Interviewer: The target is a bacterial flavin reductase like domain-containing protein.

Its sequence is: MPTPEAETKKQAQDSGAEDSQFDGRAFRHALGQFATGVAIITAMGPDEQPIGMTMSSFNSVSLDPPLILFSVERKSYSLQAMQDAEGYAVNILSRAQEQLSNKFARALSDKFADVEHEPGFAQAPLLRDALAHFECAPYANYDGGDHVIFVGRVVRFSARTDLDPLVFFRGKYADLTTETRPAPQWPLPIHY

The starting minibinder is: MSERLRELIQEFLNGLEGEYLEKLYNRYRKAVESGNTKKAAIAFKRIIAAIKDQAKQIEKRLQQ

In silico complex, binder last:
Amino acid sequence: MPTPEAETKKQAQDSGAEDSQFDGRAFRHALGQFATGVAIITAMGPDEQPIGMTMSSFNSVSLDPPLILFSVERKSYSLQAMQDAEGYAVNILSRAQEQLSNKFARALSDKFADVEHEPGFAQAPLLRDALAHFECAPYANYDGGDHVIFVGRVVRFSARTDLDPLVFFRGKYADLTTETRPAPQWPLPIHY
Amino acid sequence: MSERLRELIQEFLNGLEGEYLEKLYNRYRKAVESGNTKKAAIAFKRIIAAIKDQAKQIEKRLQQ
């Protein structure tokens, strides 16, 4: 029987070429034009087994109440544990954490081996040296087609300003320029 | 002052932290009632961890 990874890879290749009015590869490419940070979502599972998964689907939702969202594939082996978790953390990754991102993007059985972390809200692992942490209680889940949308209410958070973010763009990691830009004269009208 | 400490304790008990602690207690109680000693031990351990975490957060807030 093929592994979940082999099955997923095979299906993506086949689907992109053969089955839809959407060209799946073209759609993924268009989605990839939106540069993002990279996050690892972590939680404590029912048998003291921590879970974690890399994603780029993190986004803000609301300032009051403080809400964030991310989405998880329905095919993920971690989906049920995420749906059952009583809390979870969003670990925003720094530039230096590319290897950590790769580790949690794979279907591995012991992702937390040799990974430094501390317990957060609801025992969700807080990954050491992350750029930011958002510790959440579950707020709502929604159907997202082949994903489930998780909306989390932020119980507490932290961020640091001394690290560069890990950036994801066009299916690859990228670097921010270090060029200094003039401060805006007014608060920018970009909505959160 | 002692008034600020009382206010912080009340804030934690009445907010999301207190709601989480109540959920843990209910899980513990149900596990005990069903004779599931493994689940009861895990829930108790999480209750203690949550209390320690909340105490640390209150201490940090008092120093701000």

Designer: None of these binders has been made or tested, so structures and outcomes alike are predictions.

Interviewer: The first mutant is E22→R + R27→K. In the binder's second helix, E22 has no lasting target contact, while R27 forms a salt bridge with target E86. Is binding unchanged?

Designer: No, predicted binding goes up, making this the running best. K27 keeps the bridge and R22 stays uninvolved. Binder Y20 gains a hydrogen bond to target E86, and binder A49 settles against target Q123. The shorter lysine may allow a closer fit, though either mutation could be responsible.

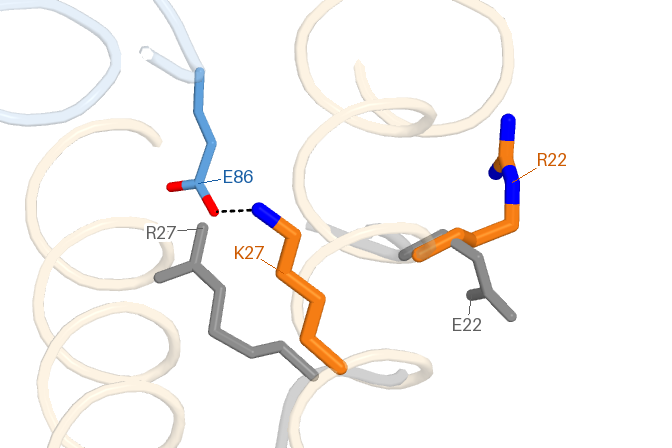
R27→K and E22→R with target E86, showing old side chains in gray, new ones in orange and target residues in blue. Only one of the repeated predictions is pictured each time, with dashes for its possible hydrogen bonds; the text follows the consensus of the predictions, so the two can differ.

Interviewer: In the third helix, binder R46 hydrogen-bonds to the target's G45 backbone and pairs with its E48 and E86, while binder D53 pairs with target R156. Does R46→Y + D53→Q weaken or strengthen the association?

Designer: It greatly weakens the predicted association, leaving no reliable bound structure. Both charges disappear, which probably costs the salt bridges.

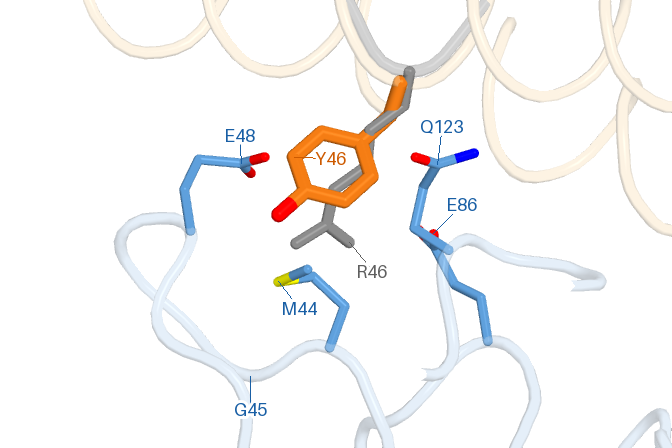
R46→Y overlaid on the earlier pose, with target G45, E48 and E86.

Interviewer: Binder E17 touches target F121 and V155 and pairs with R156. Binder Y20 lies against target E86, F121 and A122, hydrogen-bonding to E86. Is E17→D + Y20→L a better binder than the running best?

Designer: Yes, it is predicted to be far better, and both mutations carry forward. D17 retains only the salt bridge, L20 keeps the packing without the hydrogen bond, and binder L24 now reaches target E86. Smaller side chains may seat the second helix better, but their contributions aren't separated.

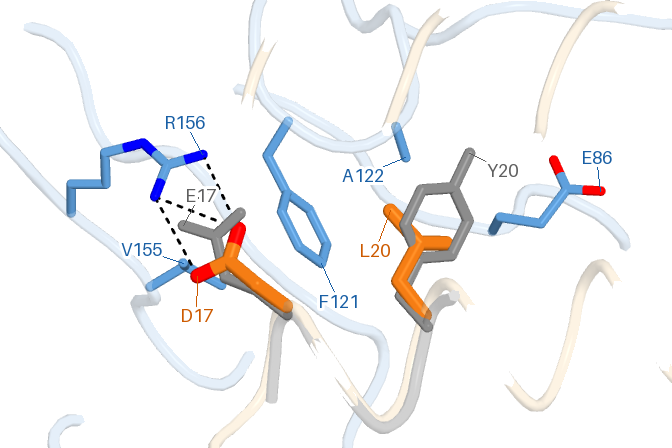
Y20→L and E17→D with target E86, F121, A122, V155 and R156.

Interviewer: Binder D17 pairs with target R156, and binder R46 now holds the target's G45 backbone and E86. Can I order D17→F + R46→G without worrying about losing binding?

Designer: No, expected binding drops sharply, and no dependable pose emerges. Neither replacement can form a salt bridge, and glycine may also loosen the third helix.

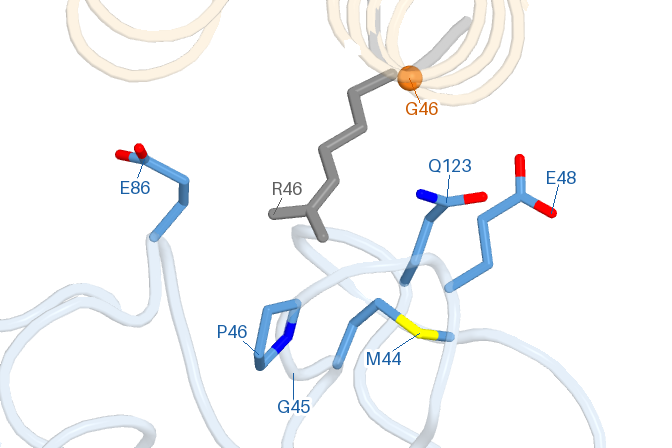
R46→G with target G45, E48 and E86.

Interviewer: Does D17→A + L24→M leave binding unchanged? These second-helix residues currently pair with target R156 and rest against target E86, respectively.

Designer: No, computed binding goes down. M24 still rests against E86, but A17 only grazes target F121. The lost bridge is a plausible cause, although methionine may contribute.

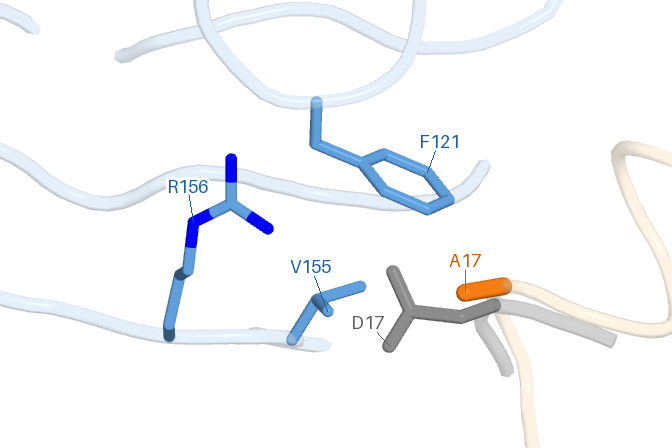
D17→A with target F121, V155 and R156.

Interviewer: Binder K45 just brushes target E48, and binder D53 bridges to target R156. Does K45→T + D53→E weaken or strengthen the association?

Designer: It weakens it severely in the prediction, with no trustworthy placement. Glutamate keeps the charge but may be too long, while threonine is less suited to a helix. Either could matter.

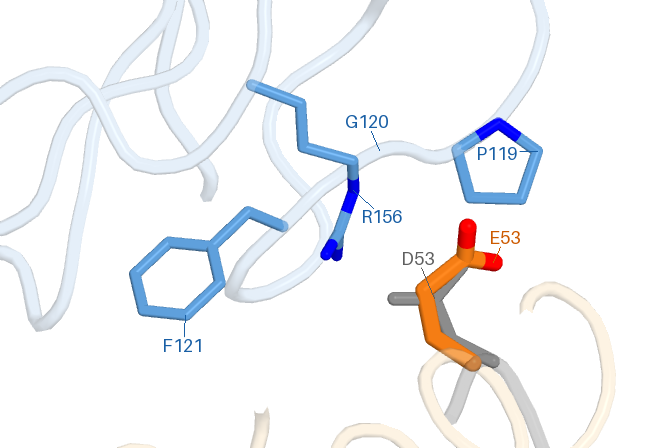
D53→E overlaid on the earlier pose, with target F121 and R156.

Interviewer: K45→F + R46→K changes that light contact with target E48, along with the arginine holding target G45 and E86. Does it beat the running best?

Designer: No, it is predicted to be a far poorer binder, and its position is uncertain. Lysine stays positive but may not reproduce arginine's spread of hydrogen bonds. The bulky phenylalanine could also interfere.

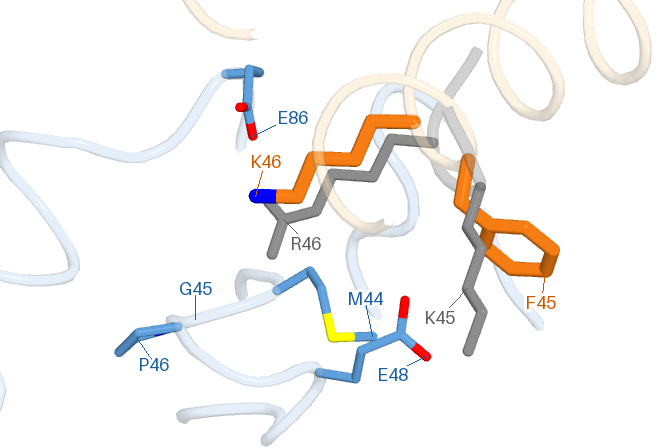
R46→K and K45→F overlaid on the earlier pose, with target G45, E48 and E86.

Interviewer: Binder F12, in the first helix, grazes target R156, and binder K27 pairs with target E86. Can I order F12→L + K27→E and expect to keep binding?

Designer: No, predicted binding falls steeply, without a reliable pose. E27 would face another negative charge at target E86, so repulsion seems likely. Shrinking F12 might also disturb the binder's own packing.

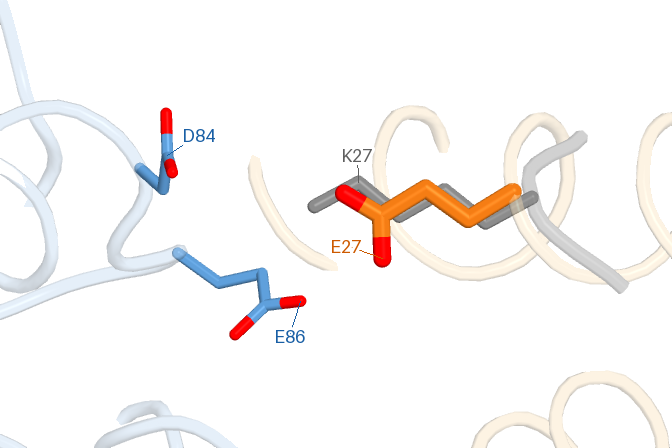
K27→E overlaid on the earlier pose, with target D84 and E86.

Interviewer: In K27→E + K38→R, the original lysines form salt bridges with target E86 and D47, respectively. Does binding stay the same?

Designer: No, modelled binding goes far down, again with no convincing complex. K38→R preserves its charge, so suspicion falls on the reversal shared with the previous mutant, though K27→E is not isolated in either.

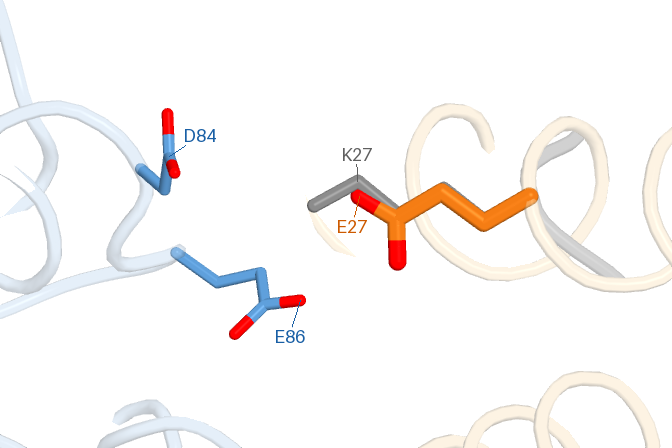
K27→E superimposed on the earlier pose, beside target D84 and E86.

Interviewer: Binder L16 sits against target R153 and V155, while binder R46 engages target G45 and E86. Does L16→V + R46→H weaken or strengthen the association?

Designer: It is predicted to weaken it greatly. V16 touches target A137 and V155, losing R153. H46 hydrogen-bonds to target E48 in place of arginine's contacts. Both replacements are shorter and may lack the necessary reach.

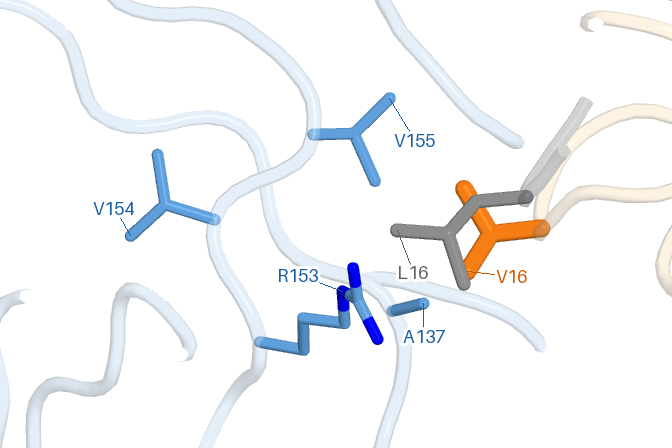
L16→V with target A137, R153, V154 and V155.

Interviewer: Binder N36, in a loop, and Q54, in the third helix, make no persistent target contact. Is N36→D + Q54→M better than the running best?

Designer: Yes, it is the better binder by prediction and becomes the running best. Neither new residue engages the target steadily, though binder D17 gains packing against target F121. The effect may be indirect, since contacts at the mutated positions don't explain it.

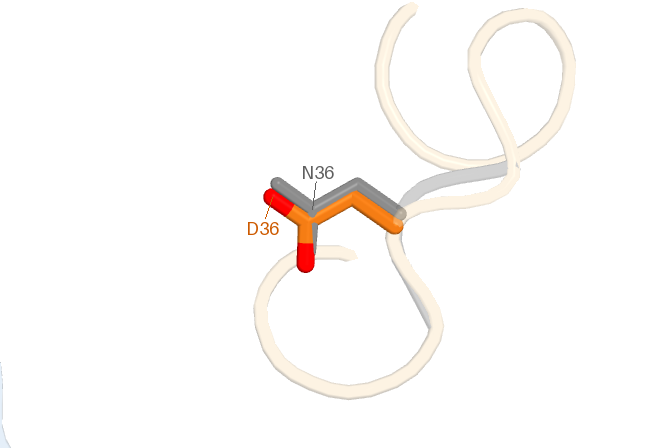
N36→D, with no target residue near enough to draw.

Interviewer: Binder Y25 and Q63 also lack steady target contacts. Can I order Y25→M + Q63→N without sacrificing binding?

Designer: Yes, binding is expected to hold about steady. The replacements stay out of the interface too, which probably explains the tolerance. Neither carries forward.

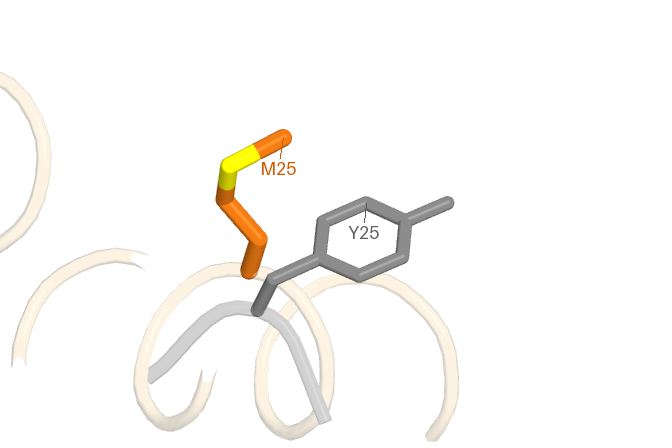
Y25→M, with no target residue close enough to show.

Interviewer: Binder D17 now touches target F121 and pairs with R156, while binder Q63 has no regular target partner. Does D17→Y + Q63→N leave binding unchanged?

Designer: Yes, predicted binding is about the same, so the running best stays. Y17 packs against F121 and hydrogen-bonds to R156, perhaps substituting for the salt bridge. Binder K27 gains a hydrogen bond to the target's D84 backbone, and binder K45 takes over from R46 in pairing with target E48.

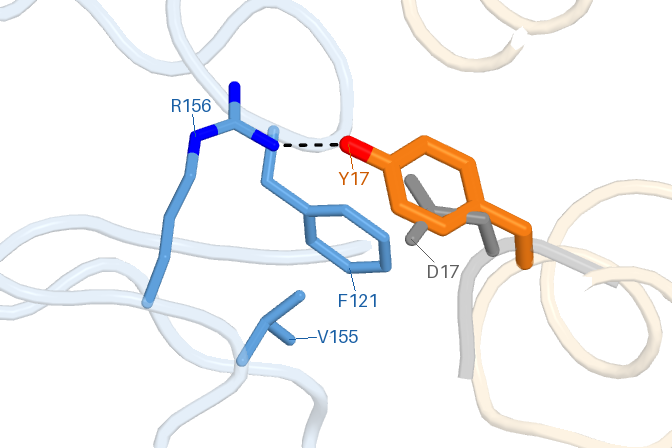
D17→Y with target F121, V155 and R156.

Interviewer: In the running best, K45 skims target E48, and R46 holds the target's G45 backbone, E48 and E86. Does K45→Y + R46→L weaken or strengthen the association?

Designer: It weakens the computed association. Y45 lies against target E48, but L46 only brushes target Q123, and binder L24 loses target E86. Leucine offers no charge or side-chain hydrogen bonds, so it probably suits this acidic patch poorly.

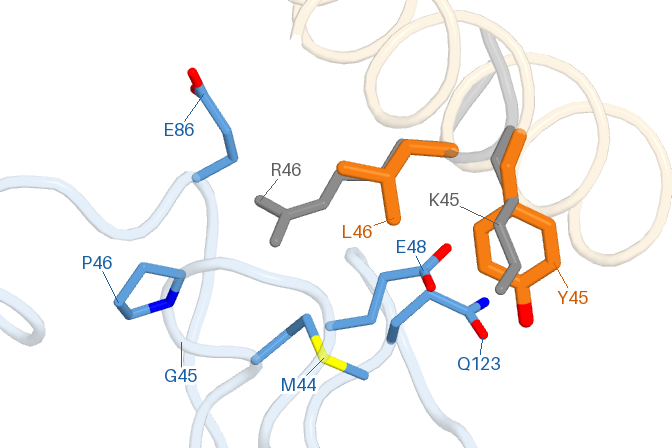
R46→L and K45→Y with target G45, E48, E86 and Q123.

Interviewer: Binder L24 rests on target E86, and binder D53 pairs with target R156. Does L24→M + D53→A bind better than the running best?

Designer: No, it is predicted to be poorer. M24 keeps its contact, while A53 scarcely reaches R156. Losing that bridge may explain the drop, but L24→M could share the blame.

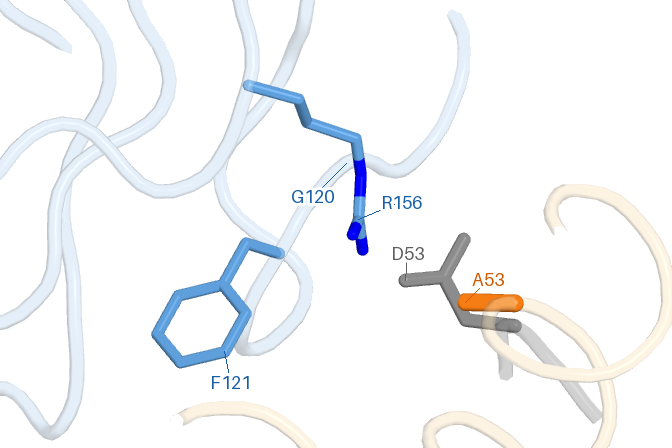
D53→A with target G120, F121 and R156.

Interviewer: Binder L20 nestles against target E86, F121 and A122, and binder Q57 lies along target R156. Can I order L20→I + Q57→E without risking binding?

Designer: No, expected binding drops heavily, with no reliable structure to show why. Isoleucine branches nearer the backbone and may fit badly, while E57 adds negative charge a turn from binder D53.

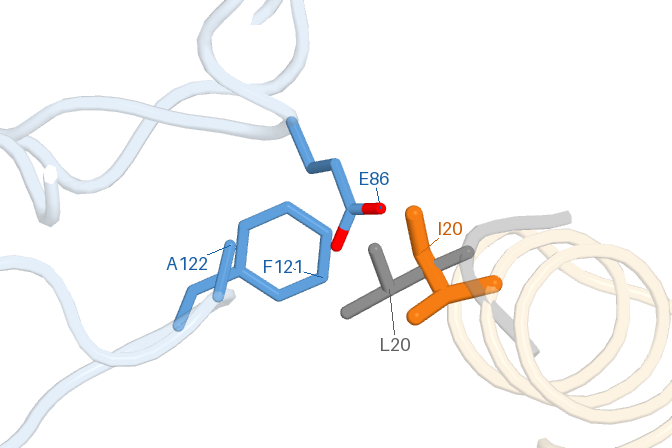
L20→I overlaid on the earlier pose, with target E86, F121 and A122.

Interviewer: L24→M + D53→E again changes the residues that touch target E86 and pair with target R156. Is binding unchanged?

Designer: No, predicted binding goes down. M24 still touches E86, but E53 loses the bridge and sits near target E135, a like charge. The extra length may misplace the acid. However, every mutant containing L24→M fares worse, so methionine remains a suspect.

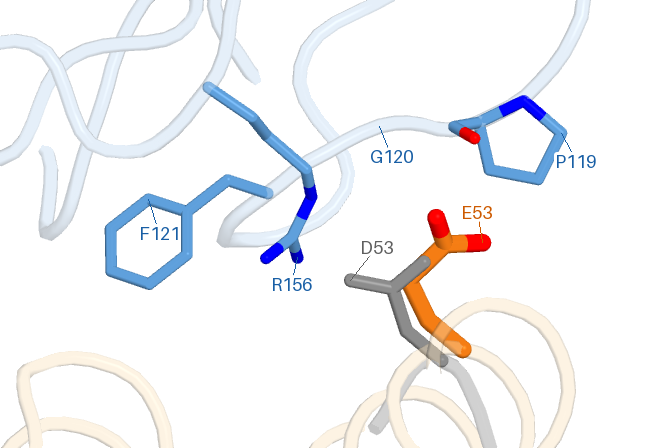
D53→E with target P119, G120, F121 and R156.

Interviewer: Binder K30 and K39, in the second and third helices, have no lasting target contacts. Does K30→A + K39→A weaken or strengthen the association?

Designer: Neither appreciably, according to the prediction. The alanines make no steady contacts either, suggesting these charges are dispensable. The running best stays.

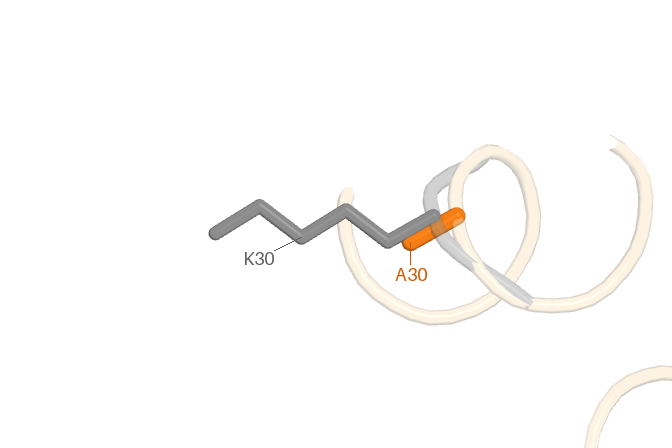
K30→A, with no target residue near enough to draw.

Interviewer: Which design is best overall?

Designer: The one carrying E17→D + Y20→L + E22→R + R27→K + N36→D + Q54→M. It is predicted to bind far better than the start, with a confidently modelled interface.

Its sequence is: MSERLRELIQEFLNGLDGELLRKLYNKYRKAVESGDTKKAAIAFKRIIAAIKDMAKQIEKRLQQ

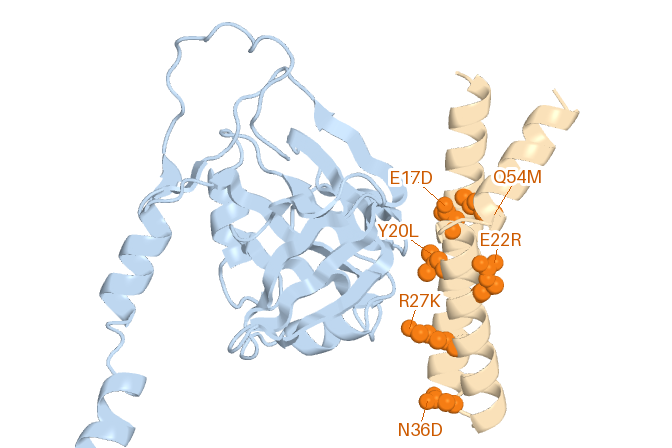
The final complex, with the target pale blue, the binder pale orange and side chains that differ from the start as orange spheres.

Interviewer: What does this target want from a binder?

Designer: The predictions favor leucine packing flanked by matched charges. On the binder's second helix, L16 meets target R153 and V155, L20 meets target E86, F121 and A122, and L24 meets target E86.

The target's acidic patch favors positive partners: binder K27 for E86, and binder R46 for E48, E86 and the G45 backbone. Target R156 favors the short acids at binder D17 and D53, although a hydrogen-bonding tyrosine is tolerated at 17. Binder A49, K56 and Q57 complete the interface at target Q123, E118 and R156, respectively.

The predictions argue against replacing binder R46, making position 27 acidic, or lengthening or neutralizing D53. They also suggest caution with valine at 16, isoleucine at 20 and methionine at 24, while positions outside the interface are more forgiving. Because the mutations all come in pairs, each single-position preference remains an inference.